A phenylalanine in a loop of the target, a response regulatory domain-containing protein, lay at the heart of the site studied here, among hydrophobic side chains and near two arginines. The binder was an antibody Fv with a heavy and a light chain.

Target sequence: MPNKSLRILIADSDNDQALKIERALNQAGYFRVAPLRGNDALKGLRDAKAGVFDLLLISQKMAGGAGVDPAHYHRENAQFCHIRIYQDADALIAHLVAIMKNIDPPERI

Starting design: VH: QVQLVQSGAEVKKPGSSVKVSCKASGYSFIFRGISWVRQAPGQGLEWIGGIEPVFNEANYNAKFQGRVTITVDKSTTTAYMELSSLRSEDTAVYFCARYDLDPRSRYLDVWGQGTTVTVSS VL: DIQMTQSPSSLSASVGDRVTITCKASQSIISKLAWYQQKPGKAPKFLIYAASSRASGVPDRFSGSGSGTDFTLTISSLQPEDFATYFCQQYREISWTFGQGTKLEIK

Predicted structure:
């Protein structure tokens, strides 16, 4: 069974995108989700410290635009154990089960 | 300026409940925890419980489990502590205090002014 | 729960004195110890964290030391505004616990 206890931060300047992703995570059994919306997203990212969040879900726009290198972004934001950069909520949600399996694999007997 | 402002003094009868508010300002409310600590007259400090607004997760001192509920309203950046089945020994000053969510930094860096709760017949 | 024991319970001192307050934990808290100052009718004021680090705005005359189970708060040259009750607090594990306090009175 997946742990389901992951602390998840969503950073997206679009409130509707952040809410859509939160709902999809809740439907998958993840309730430790903090959507940062609008202007609060930038402030929240600056205030996030190591050990508070396991997973950052961040829009490509907020991460630096279309040219952002995910590996470089992660090195600059090492306070997060896992980072996933997405173009839009629907694209992320379409792959959410596979993403969460990699990050929160079922416990082995 | 970081501030925690608490609701006013309360006088209550035994068996009733009290709900104290703690309004936070000057910082990103959801990224810091709020603890509740009380001090009976002439006594030391006692941790009641706390809440982490980012995940709406509360933890309680086992002594108070079943009688205390700690909640937050993120839209008004306010924390609440409700203590039920009041007894005379619950007479105390109740403080809210802020803590960092980093496990290495769980000290109480900003305190509210305190709320006096008196429980008498 | 980790029990915190302060000594002395009270002491009298004069302006200019060096005073030392101790705090003992019932088990190791590494250095996860804070000190607070409280004046009558007021909320506690944050002084020291991580056993020895001063909070912002705290005068140099306040210093903390120790690790493991034994901790000390020292005021090197007592000022009139320092007469208060001092509390230690462990933050190693829930439930957070405080020492019973040390009342510092003017002689």
């Amino acid at each position: 069974m997946p742990n389901k206890s992951l602390r998840i931060l969503i950073a997206d300047s679009d409130n509707d995108q952040a809410l859509k992703i939160e709902r999809a995570l809740n439907q998958a059994g993840y309730f430790r989700v903090a959507p940062l919306r609008g202007n609060d997203a930038l402030k929240g990212l600056r205030d996030a410290k190591a050990g508070v969040f396991d997973l950052l879900l961040i829009s490509q726009k907020m991460a630096g635009g279309a040219g952002v290198d995910p590996a470089h972004y992660h090195r600059e934001n090492a306070q997060f154990c896992h980072i996933r950069i997405y173009q839009d909520a629907d694209a992320l949600i379409a792959h959410l089960v596979a993403i969460m399996k990699n990050i929160d694999p079922p416990e082995r007997i | 300026q970081v501030q925690l402002v608490q609701s006013g003094a309360e006088v209550k009868k035994p068996g009733s409940s009290v709900k104290v508010s703690c309004k936070a300002s000057g910082y990103s409310f959801i990224f810091r925890g709020i603890s509740w600590v009380r001090q009976a007259p002439g006594q030391g400090l006692e941790w009641i419980g706390g809440i982490e607004p980012v995940f709406n997760e509360a933890n309680y001192n086992a002594k108070f489990q079943g009688r205390v509920t700690i909640t937050v309203d993120k839209s008004t950046t306010t924390a609440y502590m409700e203590l039920s089945s009041l007894r005379s020994e619950d007479t105390a000053v109740y403080f809210c205090a802020r803590y960092d969510l980093d496990p290495r930094s769980r000290y109480l860096d900003v305190w509210g002014q305190g709320t006096t709760v008196t429980v008498s017949s | 729960d980790i029990q915190m024991t302060q000594s002395p319970s009270s002491l009298s001192a004069s302006v200019g004195d060096r005073v030392t307050i101790t705090c003992k934990a019932s088990q190791s808290i590494i250095s996860k110890l804070a000190w607070y100052q409280q004046k009558p009718g007021k909320a506690p004021k944050f002084l020291i964290y991580a056993a020895s680090s001063r909070a912002s705005g705290v005068p140099d005359r306040f210093s903390g030391s120790g690790s493991g189970t034994d901790f000390t708060l020292t005021i090197s040259s007592l000022q009139p505004e320092d007469f208060a009750t001092y509390f230690c607090q462990q933050y190693r594990e829930i439930s957070w616990t405080f020492g019973q306090g040390t009342k510092l009175e003017i002689k």

Every structure and every effect on binding described here came from a predictive model, not from an experiment. Residues are numbered sequentially along each chain, not by an antibody convention. At the start, that phenylalanine, target Phe53, touched heavy Phe31, Val54 and Phe55. Each design was made from the best one so far, called the baseline, and compared with it.

## Design 1: heavy 28 and 55

Heavy Ser28, which hydrogen-bonded to target Asp47, was mutated to Arg. Heavy Phe55, which lay against target Arg7, Arg32, Val33 and Phe53, went to His.

The design was predicted to bind worse and was set aside. No reliable pose emerged. A more polar ring may have suited the hydrophobic patch poorly, but the bulky new arginine could also have been responsible.

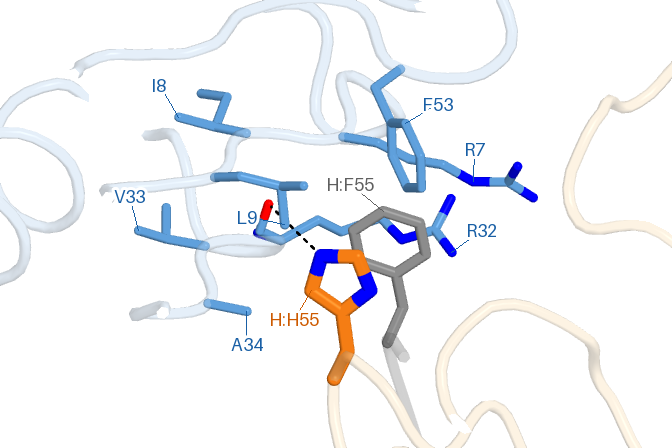
Heavy Phe55 to His, with the old side chain in gray, the new one in orange and target residues, including Arg7, Arg32, Val33 and Phe53, in blue. Throughout, dashed lines are the polar contacts of just the one model drawn; a bond that most other predictions lack is treated as absent in the text.

## Design 2: light 30 and 96

Light Ile30 to Ser and light Trp96 to Ser replaced two residues that had no consistent contact with the target.

The pair was computed to be strongly favorable and became the baseline. Neither serine engaged the target, and heavy Leu101 lost its contact with target Val52, so the contacts did not explain the gain. Removing bulk may have let the binding loops settle differently.

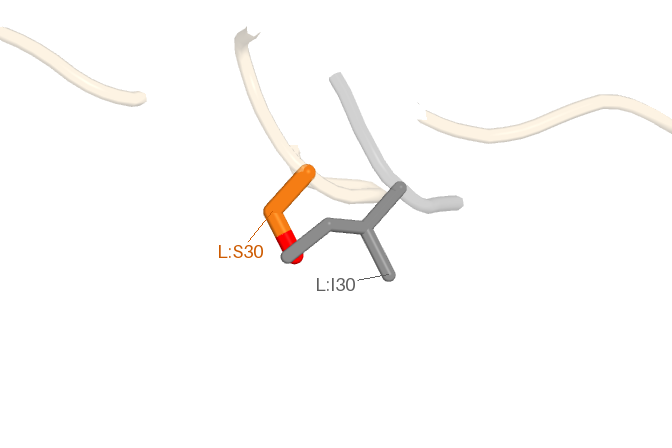
Light Ile30 to Ser, with no target residue near enough to draw.

## Design 3: heavy 54 and 100

Heavy Val54 to Asn altered a residue resting on target Phe53. Heavy Asp100 to Tyr altered one that lay against target Lys49 and formed a salt bridge with it.

Together they were predicted to destabilize the complex greatly, and neither was kept. The binder could not be placed with confidence. A polar amide beside the target's ring, or a large tyrosine in CDR-H3, could each have disturbed the fit.

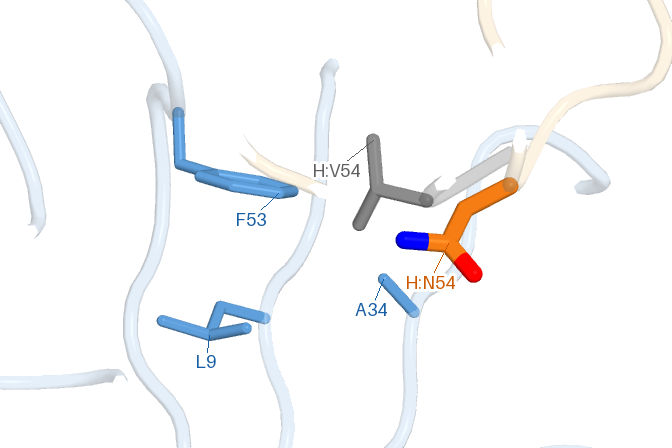
Heavy Val54 to Asn, beside target Leu9, Ala34 and Phe53.

## Design 4: heavy 104

Heavy Arg104 to Asp reversed the charge of a CDR-H3 residue that hydrogen-bonded to the backbone of target Ala50.

This design was predicted to bind far worse, leaving the baseline in place. There was no trustworthy pose to inspect. With heavy Asp100 and Asp102 already in the loop, another carboxylate may have crowded too much negative charge together.

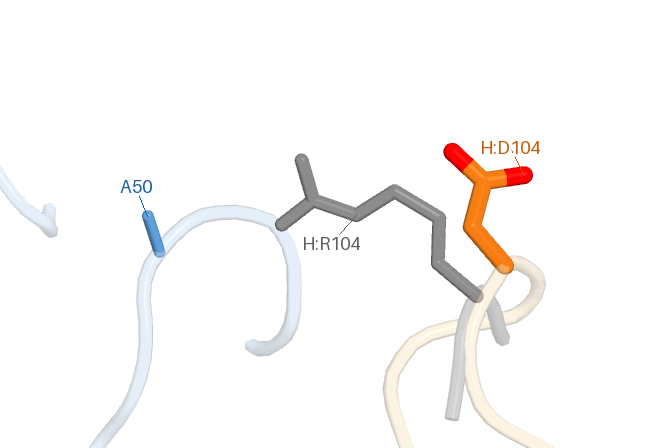
Heavy Arg104 to Asp, shown with target Ala50.

## Design 5: heavy 100

Heavy Asp100 to Ser took away the carboxylate that was paired with target Lys49.

The mutation was predicted to stabilize the complex and was carried forward. Ser100 made no lasting target contact, but heavy Phe31 gained contacts with target Ala41 and Leu45, and heavy Leu101 reached target Ala48. Heavy Val54 lost its packing against target Phe53. A small neutral residue apparently allowed a shift in packing that was worth more than the salt bridge. Exposed ion pairs often contribute little, because both charges are well hydrated when apart.

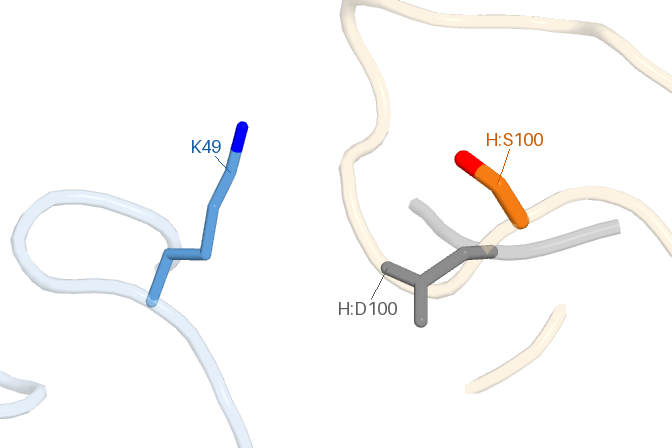
Heavy Asp100 to Ser, shown with target Lys49.

## Design 6: heavy 55

Heavy Phe55 to Trp enlarged the CDR-H2 ring that now touched target Arg7, Leu9, Arg32, Val33, Ala34 and Phe53.

The change was computed to be highly unfavorable, so Phe55 stayed. Tryptophan added a hydrogen bond to the backbone of target Arg32 but lost target Leu9 and Ala34. Heavy Phe31 also lost target Gly44, and heavy Arg106 came near the like charge of target Arg7. The larger ring probably could not sit as snugly and displaced its neighbors.

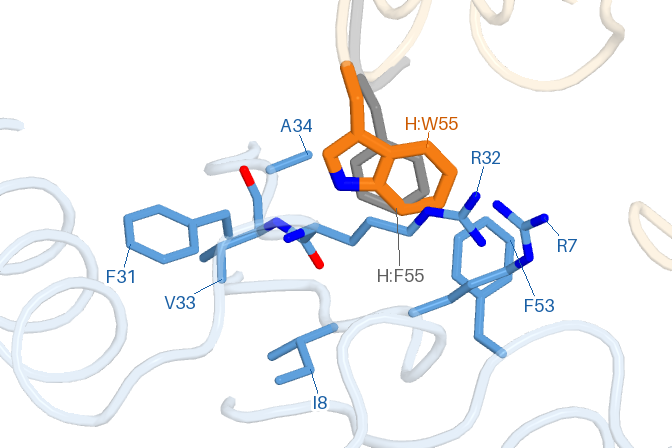
Heavy Phe55 to Trp, among target residues including Arg7, Arg32, Val33, Ala34 and Phe53.

## Design 7: heavy 104

Heavy Arg104 to Asp was tried on the baseline carrying heavy Ser100, where the arginine only grazed target Ala50 and Gly51.

The design was predicted to bind better and became the baseline. Asp104 formed a salt bridge with target Lys49, and heavy Glu57 gained packing against target Arg32. The same mutation had been strongly unfavorable in Design 4, and the two backgrounds differed only at heavy position 100. Removing Asp100 had plausibly freed the lysine and eased repulsion within the loop. The value of a mutation thus depended on its neighbors.

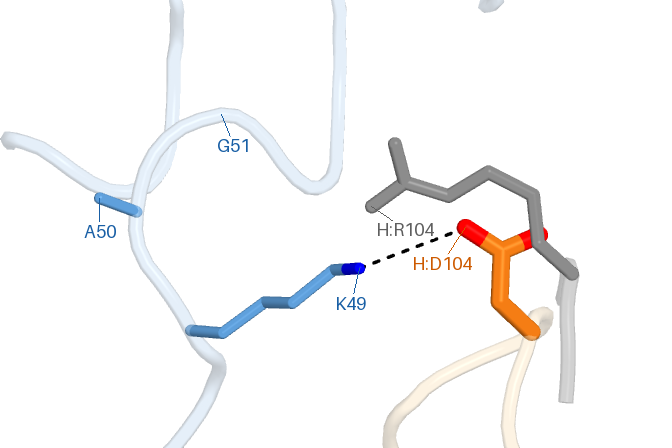
Heavy Arg104 to Asp, beside target Lys49, Ala50 and Gly51.

## Design 8: heavy 57 and 103

Heavy Glu57 to Tyr replaced an acid that rested on target Arg32 and paired with its charge. Heavy Pro103 to Gln replaced a ring touching target Arg7 and Val52.

Predicted binding was much worse, and the baseline was retained. No dependable arrangement of the complex was found. Losing the salt bridge, or the proline's restraint on CDR-H3, could have accounted for this.

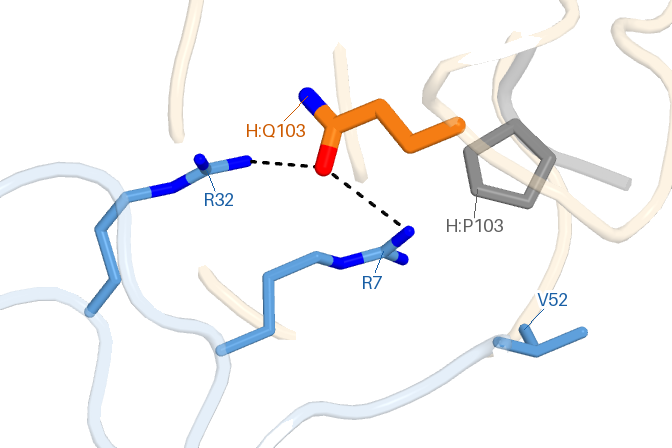
Heavy Pro103 to Gln, with target Arg7, Arg32 and Val52.

## Design 9: heavy 31 and 55

Heavy Phe31 to Leu was combined with heavy Phe55 to Asp. The first ring covered target Leu9, Leu36, Gly44, Leu45 and Phe53, and the second met target Arg7, Arg32, Val33, Ala34 and Phe53.

These mutations were predicted to destabilize the complex severely and were discarded. The pose was uncertain. Removing both aromatic rings probably dismantled the hydrophobic center of the interface, although the cost of each could not be separated.

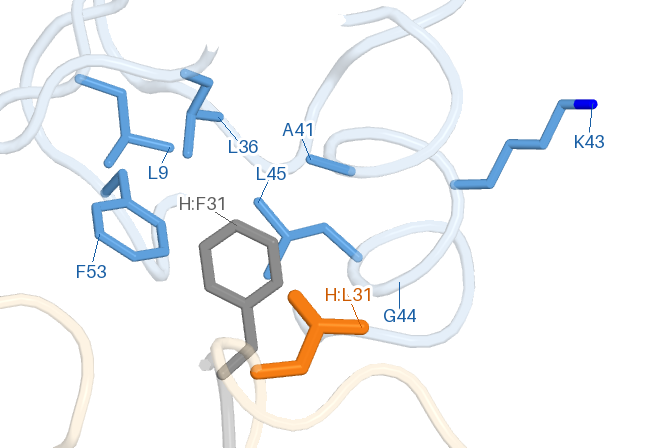
Heavy Phe31 to Leu, laid onto the earlier design's pose, with target residues including Leu9, Leu36, Gly44, Leu45 and Phe53.

## Design 10: heavy 52 and 101

Heavy Glu52, the salt-bridge partner of target Arg7, was mutated to Arg. Heavy Leu101, which leaned on target Asp47 and Ala48, went to Val.

The combination was computed to be very unfavorable and was dropped. It gave no convincing pose. The new arginine would likely have repelled target Arg7, while the shorter valine may have lost reach.

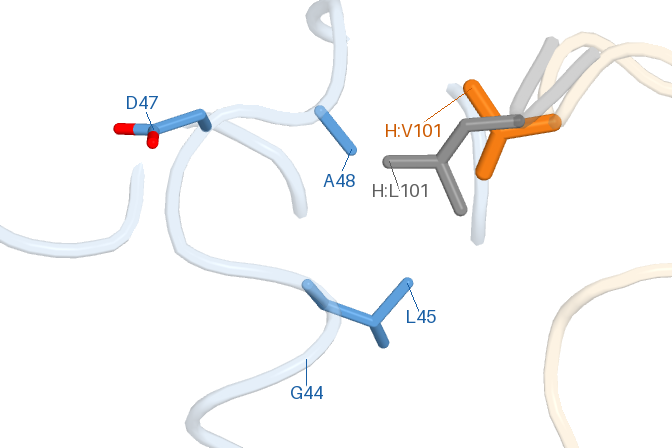
Heavy Leu101 to Val, near target Gly44, Leu45, Asp47 and Ala48.

## Design 11: heavy 54 and 57

Heavy Val54 to Ile lengthened a side chain that only brushed target Leu9, Ala34 and Phe53. Heavy Glu57 to Asp shortened the acid lying against target Arg32.

The result was predicted to bind worse, and the baseline held. Ile54 packed against target Leu9 and Ala34, while Asp57 kept the salt bridge but no longer packed against the arginine. That loss may have outweighed the new contacts, or the isoleucine may itself have fitted awkwardly.

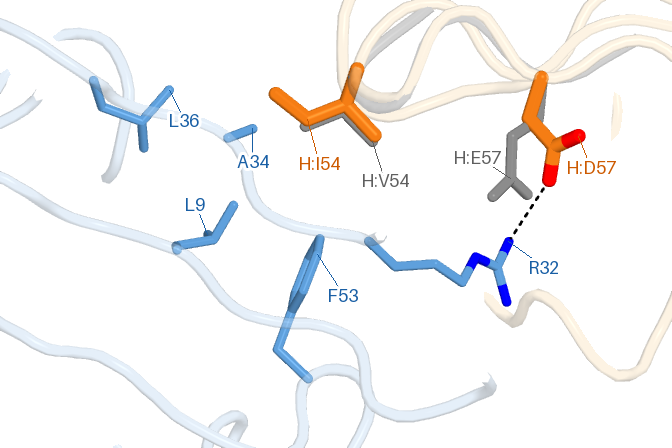
Heavy Val54 to Ile and Glu57 to Asp, with target Leu9, Arg32, Ala34, Leu36 and Phe53.

## Design 12: heavy 52 and 107

Heavy Glu52 to Asp shortened the partner of target Arg7. Heavy Tyr107 to Glu changed a residue with no regular target contact.

A large destabilization of the complex was predicted, and neither mutation was kept. Asp52 lost the salt bridge and only skimmed target Arg32, while Glu107 found no steady partner. Aspartate was probably too short to reach target Arg7, though losing the tyrosine could also have altered CDR-H3.

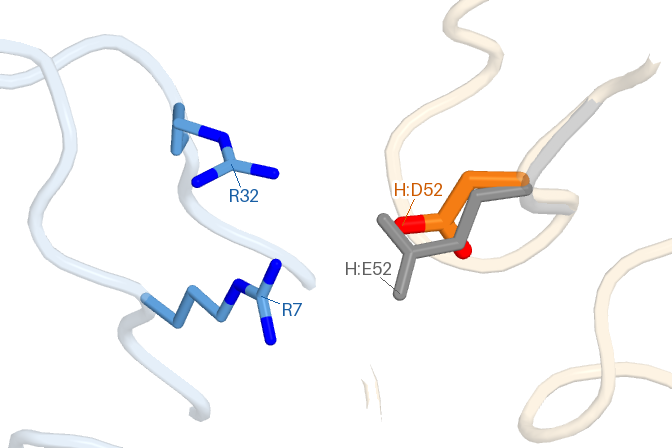
Heavy Glu52 to Asp, with target Arg7 and Arg32.

## Design 13: heavy 57 and 104

Heavy Glu57 to Asp was paired with heavy Asp104 to Gln. The old residues formed salt bridges with target Arg32 and Lys49, respectively.

This pair was computed to be unfavorable and was not adopted. Asp57 again kept its bridge without the packing, and Gln104 had no persistent target contact. Either loss could have mattered. Since Design 11 shared Asp57, the shorter acid was suspect, but it was never tested alone.

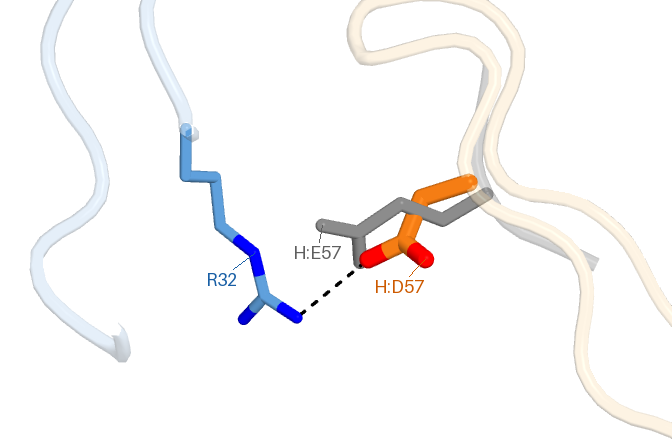
Heavy Glu57 to Asp, beside target Arg32.

## Design 14: light 32

Light Lys32 to Asn removed a positive charge from a CDR-L1 position with no stable target contact.

Predicted binding was essentially unchanged, and the baseline kept its lysine. The asparagine did not engage the target either, which probably explained the indifference.

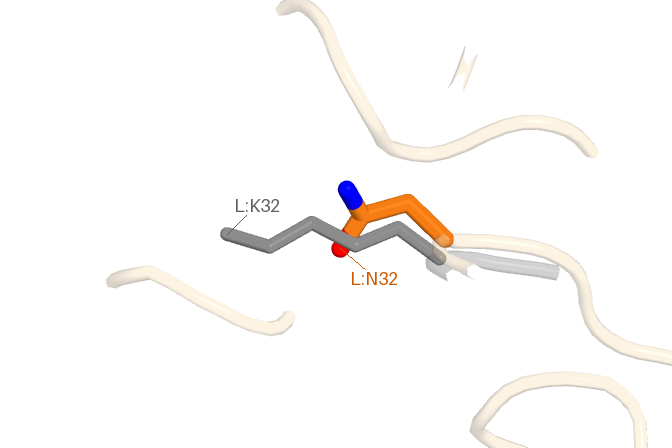
Light Lys32 to Asn, with no target residue close enough to show.

## Design 15: light 96

Light Ser96 to Trp restored the starting residue in CDR-L3, where the serine had no consistent target contact.

The design was predicted to bind far worse, so Ser96 remained. Tryptophan made no steady target contact, yet heavy Leu101 lost target Ala48, and heavy Pro103 lost target Arg7 and Val52. CDR-L3 commonly lies against CDR-H3, so the bulky ring may have pushed that loop out of position. This single mutation suggested that light Ser96 had contributed to the gain in Design 2.

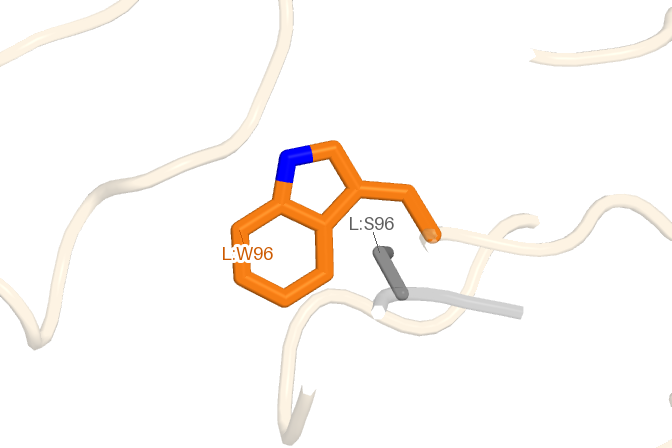
Light Ser96 to Trp, with no target residue within drawing range.

## Design 16: heavy 28

Heavy Ser28 to Phe enlarged a CDR-H1 residue that made only glancing contact with target Ala41 and Gly44.

The mutation was computed to be roughly neutral and was not carried forward. Phe28 lay across target Asp40, Ala41, Lys43 and Gly44. Covering this partly charged surface may have cost about as much in lost hydration as it returned in packing.

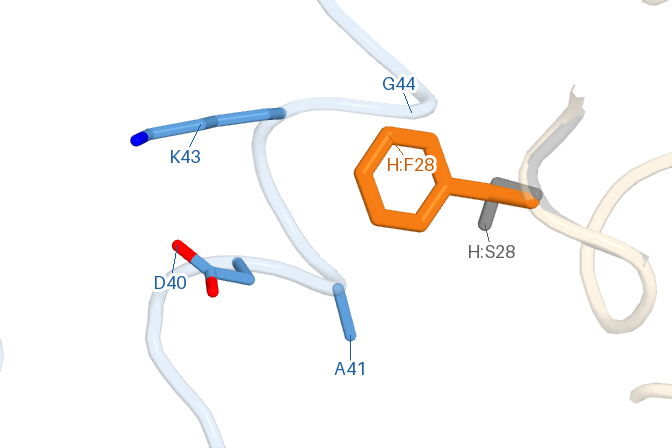
Heavy Ser28 to Phe, with target Asp40, Ala41, Lys43 and Gly44.

## What the predictions favored

The best design overall was Design 7, carrying light Ile30 to Ser, light Trp96 to Ser, heavy Asp100 to Ser and heavy Arg104 to Asp. It was predicted to bind far better than the start, with a confidently modelled interface.

Final design: VH: QVQLVQSGAEVKKPGSSVKVSCKASGYSFIFRGISWVRQAPGQGLEWIGGIEPVFNEANYNAKFQGRVTITVDKSTTTAYMELSSLRSEDTAVYFCARYSLDPDSRYLDVWGQGTTVTVSS VL: DIQMTQSPSSLSASVGDRVTITCKASQSISSKLAWYQQKPGKAPKFLIYAASSRASGVPDRFSGSGSGTDFTLTISSLQPEDFATYFCQQYREISSTFGQGTKLEIK

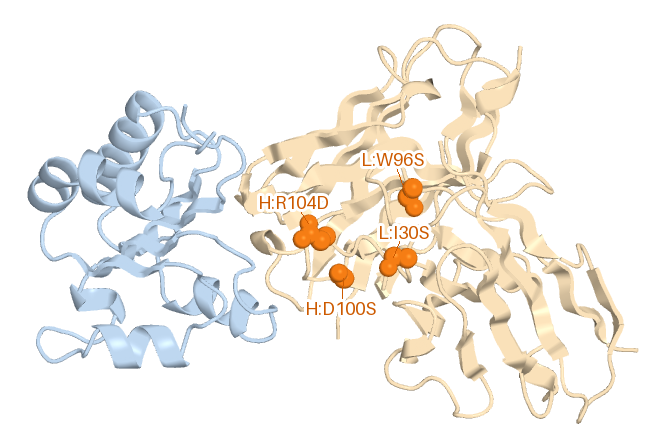
The whole final complex, with the target in pale blue, the binder in pale orange and the side chains that differ from the start as orange spheres.

The predictions favored a heavy-chain interface with an aromatic center and an acidic rim. Heavy Phe31 and Phe55 both met target Phe53, with the first also covering target Leu9, Leu36 and Leu45, and the second target Val33 and Ala34. Around them, heavy Glu52 paired with target Arg7, heavy Glu57 with target Arg32, and heavy Asp102 and Asp104 with target Lys49. Glutamate appeared preferable at heavy 52 and 57, although that evidence came from paired mutations. Heavy Leu101 added packing against target Asp47 and Ala48, as did heavy Pro103 against target Arg7 and Val52.

Small serines were favored at heavy 100 and light 96, probably because they let the contacting residues settle. The predictions argued against tryptophan at heavy 55 or light 96, and against aspartates at heavy 100 and 104 together. Less directly, they disfavored a polar residue at heavy 55 and a positive charge facing target Arg7. Extra contact at the edge, as at heavy 28, brought no predicted benefit.